# Tuning a nanobody against a silkworm fatty-acid binding protein

The target, a cytosolic fatty-acid binding domain protein from *Bombyx mori*: MSFLGKKYTFDRGENFDEFLKLIGLPEDQIQKHFQFKPTTTLIKEGDKYKIITVHNDDTKETVFESGVPFDETIDGGLKLKTTYTVDGNTVTQVIEHPNGNTTFKREYSDTELKVTITAENWDGTAYQYYNA

The starting nanobody: EVQLVESGGGVVQPGGSLRLSCAASGFNRGFYLYYWYRQAAGIERELIAAIKGPDDIEYVDSVKGRFTISRDNSENTMYLQMNSLRAEDTGLYYCATEVAALPGLSYKYWGQGTLVTVSS

This is the structural model for those sequences.
Amino acid sequence: MSFLGKKYTFDRGENFDEFLKLIGLPEDQIQKHFQFKPTTTLIKEGDKYKIITVHNDDTKETVFESGVPFDETIDGGLKLKTTYTVDGNTVTQVIEHPNGNTTFKREYSDTELKVTITAENWDGTAYQYYNA
Amino acid sequence: EVQLVESGGGVVQPGGSLRLSCAASGFNRGFYLYYWYRQAAGIERELIAAIKGPDDIEYVDSVKGRFTISRDNSENTMYLQMNSLRAEDTGLYYCATEVAALPGLSYKYWGQGTLVTVSS
């Protein structure tokens, strides 16, 4: 698949600040987060996948099997039950929350990565766009 | 914004008990972790107990078996039950809660602290 191993660079978001407010981050922390443009790469390694994200010189790597739940480490030792599902050029991440699950749908193409963010019991939708 | 208010601190003799309360308000939809920290004079604030999930409760060794962290979901109140208190437990006790949004994107809110003094 042509999207595997390709580096995608953040271009813009739509309504993502409203999503972060929904989660409970203060406004000044939200604005600080957007000062840098992250990059992300999806790699297939045998029967597993790896997502590599670089933001402000910090690198995060997540290894997963399609459809297999695991405790994804967030920050400070915090772990959230997460499932990534790969279907063709689409990778859907579901993060379990006591107040409702959050879904990140990643749609890869040769030139663009579109991320659609939804949450249970939230009327909004947020988007992030990356260019290859 | 999340606000945290501790109460229940005071003066107690060695071997005694206290129950600290942390009333929380302003919670948003996110997943929250719950902590108690303490700070003795001249020492950096240390984590002593945490609720990181329904079945994930952690304590530092110095308080295991003596302190119990719990919470009441219906009242948005967290507790620290402190038994068999020792002089070295003297300090300011802080509750904290941490909202987790995404990997590498979280924020910790703090209370103002409540003083516990263990002396004869």
């Amino acid at each position: 698949m042509s999207f595997l191993g390709k580096k995608y660079t953040f271009d813009r978001g739509e309504n993502f600040d409203e999503f972060l407010k929904l989660i409970g981050l203060p406004e000044d922390q939200i604005q600080k987060h957007f000062q840098f443009k992250p990059t992300t790469t999806l790699i297939k390694e045998g029967d597993k996948y790896k997502i590599i994200t670089v933001h402000n010189d910090d690198t995060k790597e997540t290894v997963f099997e399609s459809g297999v739940p695991f405790d994804e480490t967030i920050d400070g030792g915090l772990k959230l039950k997460t499932t990534y599902t790969v279907d063709g050029n689409t990778v859907t991440q579901v993060i379990e929350h006591p107040n409702g699950n959050t879904t990140f749908k990643r749609e890869y193409s040769d030139t663009e990565l579109k991320v659609t963010i939804t949450a249970e019991n939230w009327d909004g939708t947020a988007y992030q766009y990356y260019n290859a | 914004e999340v606000q945290l208010v501790e109460s229940g601190g005071g003066v107690v003799q060695p071997g005694g008990s206290l129950r600290l309360s942390c009333a929380a308000s302003g919670f948003n939809r996110g997943f929250y972790l719950y902590y108690w920290y303490r700070q003795a004079a001249g020492i950096e604030r240390e984590l002593i107990a945490a609720i990181k999930g329904p079945d994930d409760i952690e304590y530092v060794d110095s308080v295991k078996g003596r302190f119990t962290i719990s919470r009441d979901n219906s009242e948005n109140t967290m507790y620290l039950q402190m038994n068999s208190l020792r002089a070295e437990d003297t300090g300011l006790y802080y509750c904290a809660t941490e909202v987790a949004a995404l990997p590498g994107l979280s924020y910790k809110y703090w209370g103002q602290g409540t003083l516990v003094t263990v002396s004869s």

The site includes a greasy helical region (Phe16, Leu20, Ile23, His33), strand residues such as His55 and Leu78, and loops around Gly24 and His97. Numbering is sequential along each chain, with no antibody scheme. All structures and outcomes here are computed, not measured. Each trial edits the baseline, the best design so far.

## N28R + G104Y

The binder's Asn28, in CDR1, hydrogen-bonds to target Lys21's backbone, while Gly104, in CDR3, grazes Asp75. Would this variant bind weaker than the start, or stronger? Stronger, the prediction says, so it becomes the baseline.

Tyr104 rests against target His33, Pro38, Thr53 and His55, while Arg28 loses the hydrogen bond. The ring's added surface may help, though neither swap is tested alone.

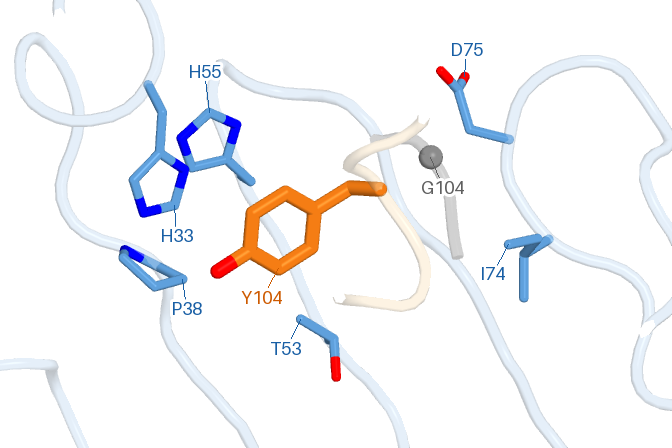
G104Y near target His33, Pro38, Thr53 and His55, with the old side chain gray, the new orange and target residues blue. Each close-up shows one of several predicted models, with close polar atoms joined by dashes; the text follows the consensus of the predictions, so the two can differ.

## R28H + R29G + Y107N

Binder Arg28 and Arg29 brush target Leu22, and Tyr107 lies against Pro26 and Gln29. Should these swaps be avoided? Yes, predicted binding drops sharply.

No reliable pose emerges, so contacts cannot explain the loss.

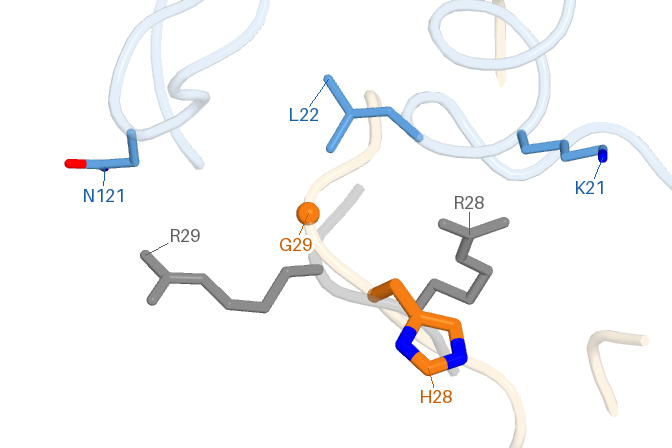
R28H and R29G, laid onto the earlier pose, near target Lys21, Leu22 and Asn121.

## F31H + Y34S

In CDR1, Phe31 leans on target His97, while Tyr34 has no steady partner. How does this pair look for binding? Unremarkable, with predicted binding about unchanged. The baseline stays.

His31 keeps target His97, adds Leu80 and hydrogen-bonds to Thr102. That bond may only repay the cost of burying a more polar ring.

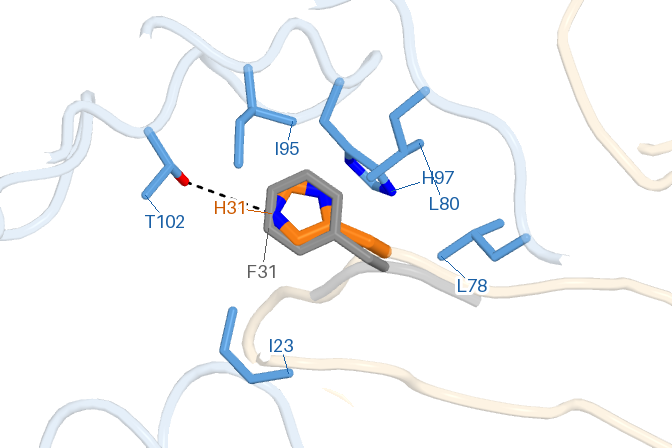
F31H near target Leu80, His97 and Thr102, with the old binder laid onto the new pose.

## Y35F + G53R + L102I

Binder Tyr35 and Gly53 skim target Leu78 and Pro98 respectively, and Leu102 nestles against Phe16 and Phe104. Keep or toss, binding-wise? Either, as modelled binding hardly moves. The baseline stands.

Ile102 holds only target Phe104, and the other newcomers touch little. A similarly sized greasy side chain seems tolerable at 102.

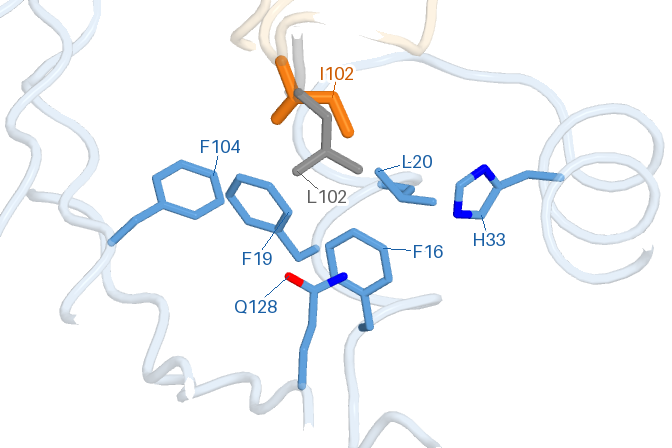
L102I beside target Phe16 and Phe104.

## L105I + Y109N

In CDR3, Leu105 sits among target Leu20, Leu25 and His33, and Tyr109 hydrogen-bonds to Gly24's backbone. What's the binding outcome? A predicted reduction.

Ile105 keeps those neighbors and adds target Phe16, but Asn109 loses contact. Asparagine is probably too short to reach the backbone.

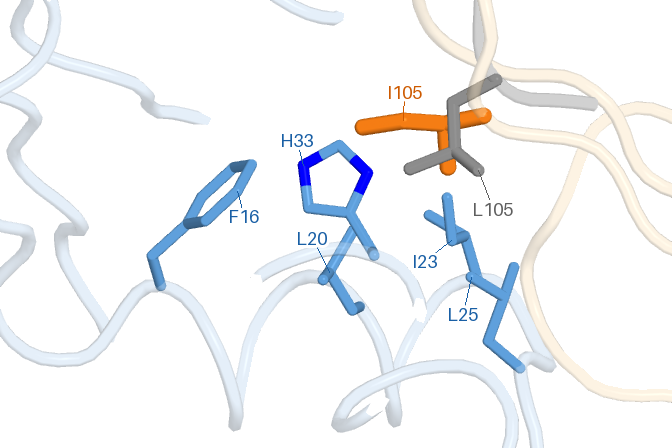
L105I among target Phe16, Leu20, Leu25 and His33.

## Y35R + Y104D

Binder Tyr35 grazes target Leu78, and Tyr104 covers the patch around His55. Would this variant bind weaker or stronger? Weaker, by prediction.

Arg35 hydrogen-bonds to target Gly76's backbone, while Asp104 leaves the patch for Lys60. A small carboxylate may be a poor substitute for the ring in this pose.

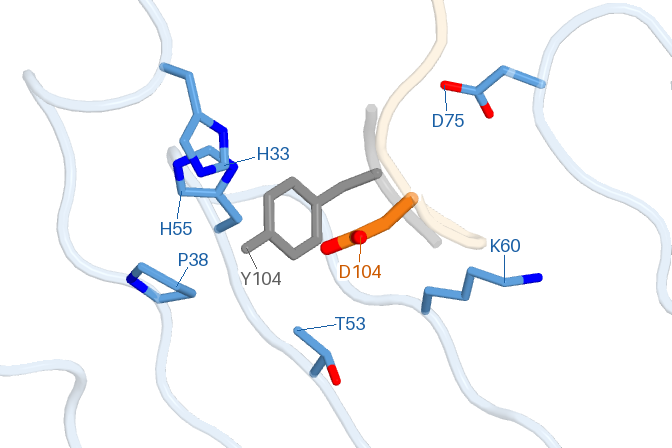
Y104D near target His33, His55 and Lys60.

## L102V + Y104S

Binder Leu102 meets target Phe16 and Phe104, while Tyr104 occupies the His55 patch. Should this pair be avoided? Yes, computed binding drops.

Val102 loses target Phe16, and Ser104 only skims Lys60, Ile74 and Asp75. Shrinking both probably buries less surface.

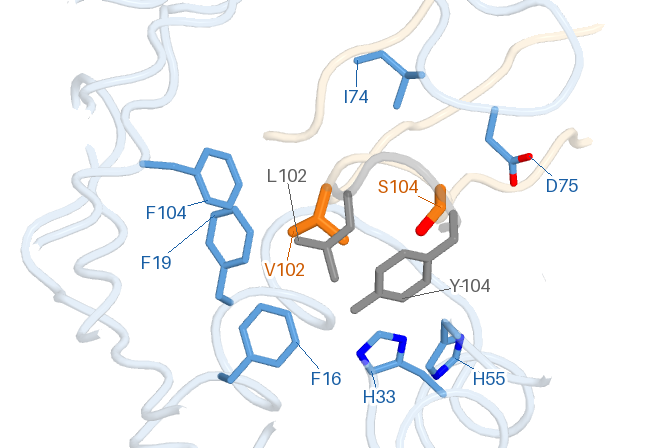
L102V and Y104S near target Phe16, His55 and Phe104.

## P54L + L105R

Pro54, in CDR2, brushes target Pro98, and binder Leu105 contacts Leu20, Leu25 and His33. How does this look for binding? Very poor; predicted binding deteriorates steeply.

The variant has no dependable pose. Forcing a charge among the target's leucines is a plausible cause.

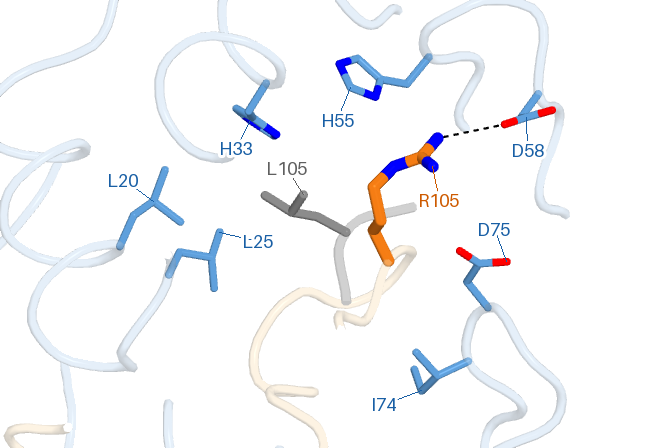
L105R with target Leu20, Leu25 and His33.

## Y32M + Y104I

Binder Tyr32 lightly touches target Ile23 and Gly24, while Tyr104 spans the His55 patch. Keep or toss? Toss; modelled binding worsens.

Met32 skims the target's His97 loop. Ile104 reaches His55 and Lys60 but loses His33, Pro38 and Thr53, perhaps because a branched chain fits there less well than a flat ring.

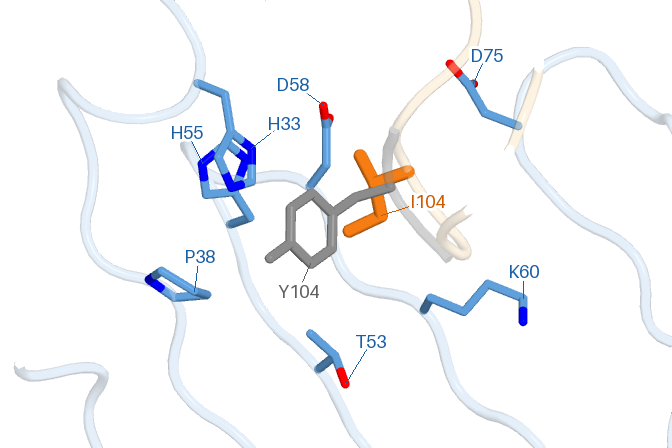
Y104I near target His33, Pro38, His55 and Lys60.

## R28L + Y104G + Y107H

Binder Arg28 grazes target Lys21 and Leu22, Tyr104 fills the His55 patch, and Tyr107 meets Pro26 and Gln29. What's the binding outcome? A predicted improvement, and all three swaps enter the baseline.

The pose shifts. Leu28's backbone hydrogen-bonds to target Asn99, His107 keeps Pro26, and Gly104 touches almost nothing. Elsewhere, binder Lys52 gains a backbone-to-backbone hydrogen bond with target Lys79, and framework Asn73 meets Pro98. The new seating may outweigh the lost ring, suggesting that Tyr104's value depends on its surroundings.

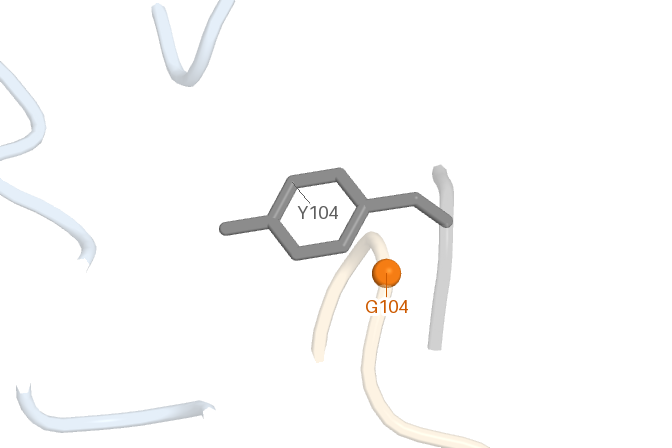
Y104G, with the old binder laid onto the new pose and no target residue near enough to draw.

## R29S + Y109L

Binder Arg29 now lies against target Ile23 and His97 and hydrogen-bonds to the Asn99 and Glu120 backbones, while Tyr109 bonds to Gly24. Would this variant bind weaker or stronger? It is expected to bind weaker.

Ser29 merely brushes target Ile23 and Asn121, and Leu109 has no steady contact. New contacts elsewhere in CDR3 apparently cannot replace the lost hydrogen bonds.

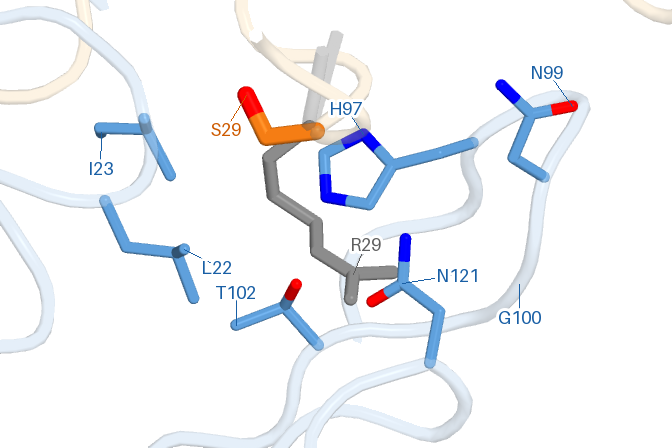
R29S near target Ile23, His97 and Asn99.

## F27L + Y32E

In CDR1, Phe27 rests on target Leu22, and Tyr32 hydrogen-bonds to Ile23's backbone. Should these swaps be avoided? No, they boost predicted binding, and both join the baseline.

Leu27 loses contact, and Glu32 only grazes target Ile23 and Leu78, which does not explain the gain. Binder Asp55 no longer sits close to target Asp71, so reduced charge repulsion may contribute.

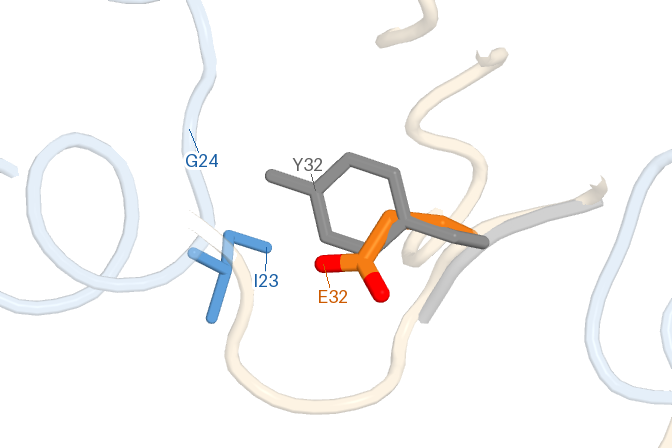
Y32E beside target Ile23 and Gly24.

## G30E + V99I

Binder Gly30's backbone hydrogen-bonds to target His97, and Val99 lies along Ile23, Gly24 and Leu25. How does this look for binding? Very poor; computed binding falls far.

Ile99 keeps the same partners, but Glu30 loses the bond. Glycine may permit a close approach that glutamate obstructs.

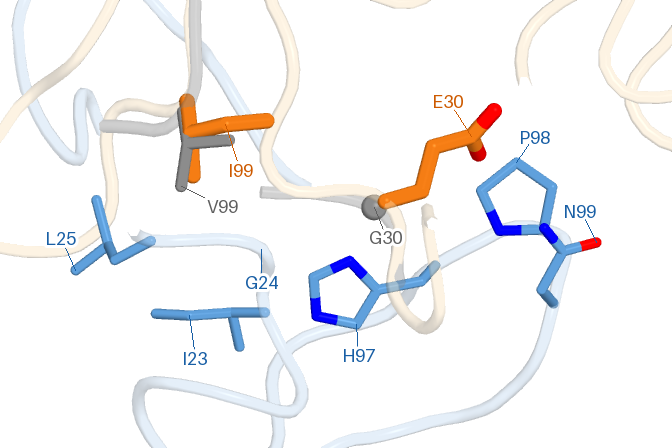
V99I and G30E near target Ile23, Leu25 and His97.

## K52R + A101M + L102G

Binder Lys52 pairs backbones with target Lys79, Ala101 skims Ile23 and Ile74, and Leu102 presses on Phe16. Keep or toss? Toss; predicted binding worsens greatly.

Met101 reaches target Phe19 and Ile23, but Gly102 abandons Phe16. The pose shifts, losing the bonds to Lys79 and His97. Several anchors failing together probably explains the drop.

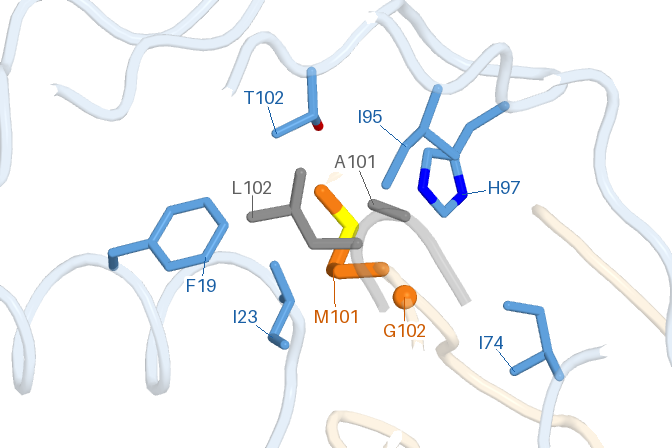
A101M and L102G near target Phe19, Ile23 and Ile74, with the old binder laid onto the new pose.

## G53L + L102Y

Binder Gly53 brushes target Lys79, and Leu102 contacts Phe16. What's the binding outcome? A large predicted reduction.

Leu53 meets target Lys79 and Leu80, while Tyr102 adds His33 and a hydrogen bond to Gln128. Yet binder Lys52 loses its backbone bond, so the added bulk may disturb the fit.

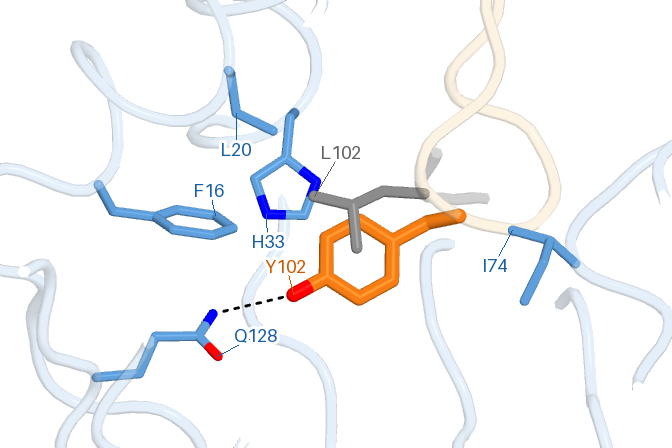
L102Y among target Phe16, His33 and Gln128.

## K52L + P103F + G104H

Binder Lys52 and Pro103 hydrogen-bond through their backbones to target Lys79 and His55 respectively, and Gly104 grazes His55. Would this variant bind weaker or stronger? Probably neither; the predictions are roughly equal, and the baseline stays.

Leu52 preserves its bond. Phe103 settles among target Phe16, Phe19, Leu20 and Phe104, and His104 meets His55 and Asp58. Binder Leu102 loses Phe16, so one greasy contact may simply replace another.

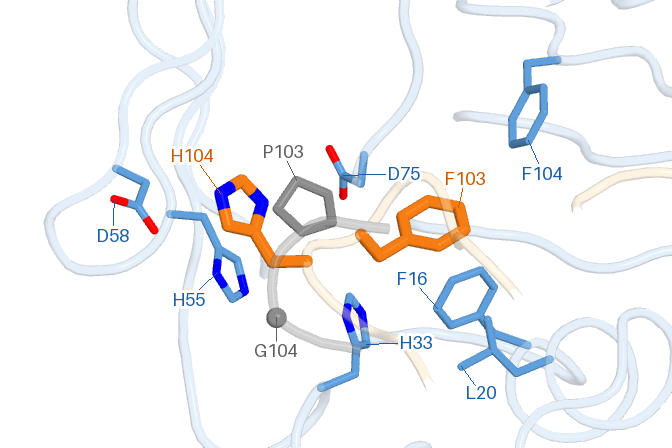
P103F and G104H near target Phe16, Leu20, His55 and Asp58.

## E32Y + L102M

Binder Glu32 skims target Ile23 and Leu78, and Leu102 sits on Phe16. Should this pair be avoided? Yes, modelled binding drops steeply.

Met102 touches target Phe16 and Phe104, and Tyr32 makes only glancing contact. Binder Arg29 and Phe31 both lose target Ile23, so a disturbed CDR1 may be responsible.

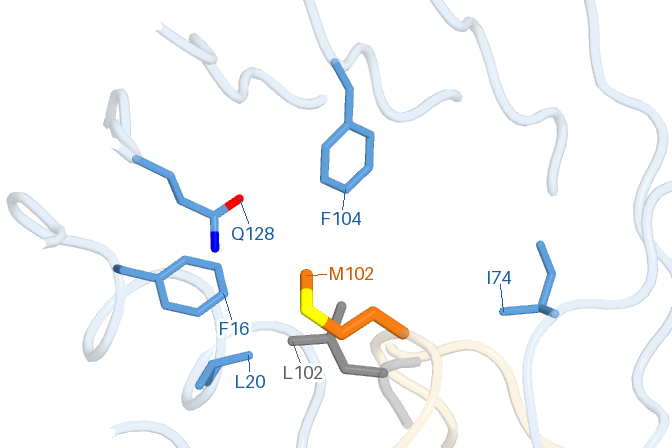
L102M beside target Phe16 and Phe104.

## F31Y + G104Y

Binder Phe31 nests among target Ile23, Leu80, Ile95, His97 and Thr102, while Gly104 brushes His55. How does this look for binding? Very poor; predicted binding deteriorates sharply.

Tyr104 regains much of its old patch. Tyr31 hydrogen-bonds to target Glu120's backbone but leaves Leu80 and Ile95, and the shifted pose breaks the existing bonds from binder Arg29, Gly30 and Lys52. Either the extra hydroxyl or the restored ring could be unseating the nanobody.

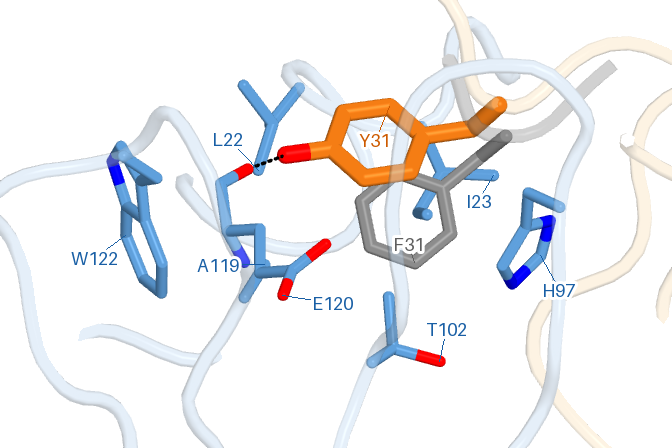
F31Y near target Ile23, His97 and Glu120, with the old binder laid onto the new pose.

## What this target wants

The best design comes from the F27L + Y32E trial. It carries F27L + N28L + Y32E + Y107H relative to the start and is predicted to bind far better, with a confidently modelled interface.

Its sequence: EVQLVESGGGVVQPGGSLRLSCAASGLLRGFELYYWYRQAAGIERELIAAIKGPDDIEYVDSVKGRFTISRDNSENTMYLQMNSLRAEDTGLYYCATEVAALPGLSHKYWGQGTLVTVSS

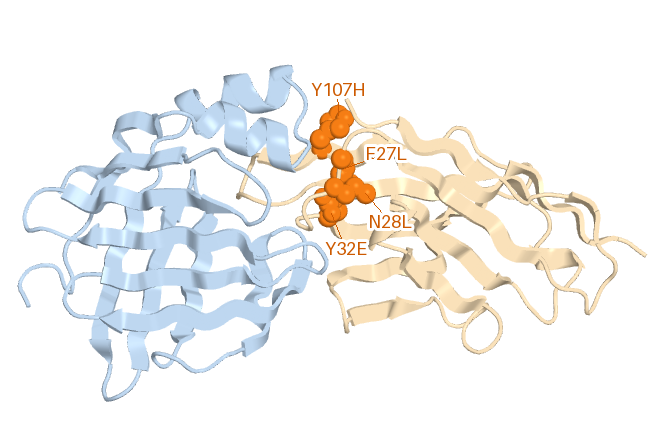
The final complex, with the target pale blue, the binder pale orange and side chains that differ from the start as orange spheres.

The predictions favor hydrophobic binder residues at the core: Phe31 between target Ile23, Leu80 and Ile95, Val99 along Ile23 to Leu25, Leu102 on Phe16, and Leu105 against Leu20 and Leu25.

Around that core, they favor long hydrogen-bond donors, with binder Arg29 and Tyr109 reaching the backbones of target Glu120 and Gly24. The binder's backbone at Gly30, Lys52 and Pro103 bonds to target His97, Lys79 and His55, and binder Asp56 forms a salt bridge with Lys79.

Because swaps come in groups, the cautions are inferences. The predictions discourage charge at binder position 105, bulk at 30, shorter residues at 29 and 109, and straying far from leucine's size and shape at 102. Tyrosine at 104 appears useful only in the earlier setting, and extra contacts seem worth little when they cost the hydrogen bonds that seat the binder.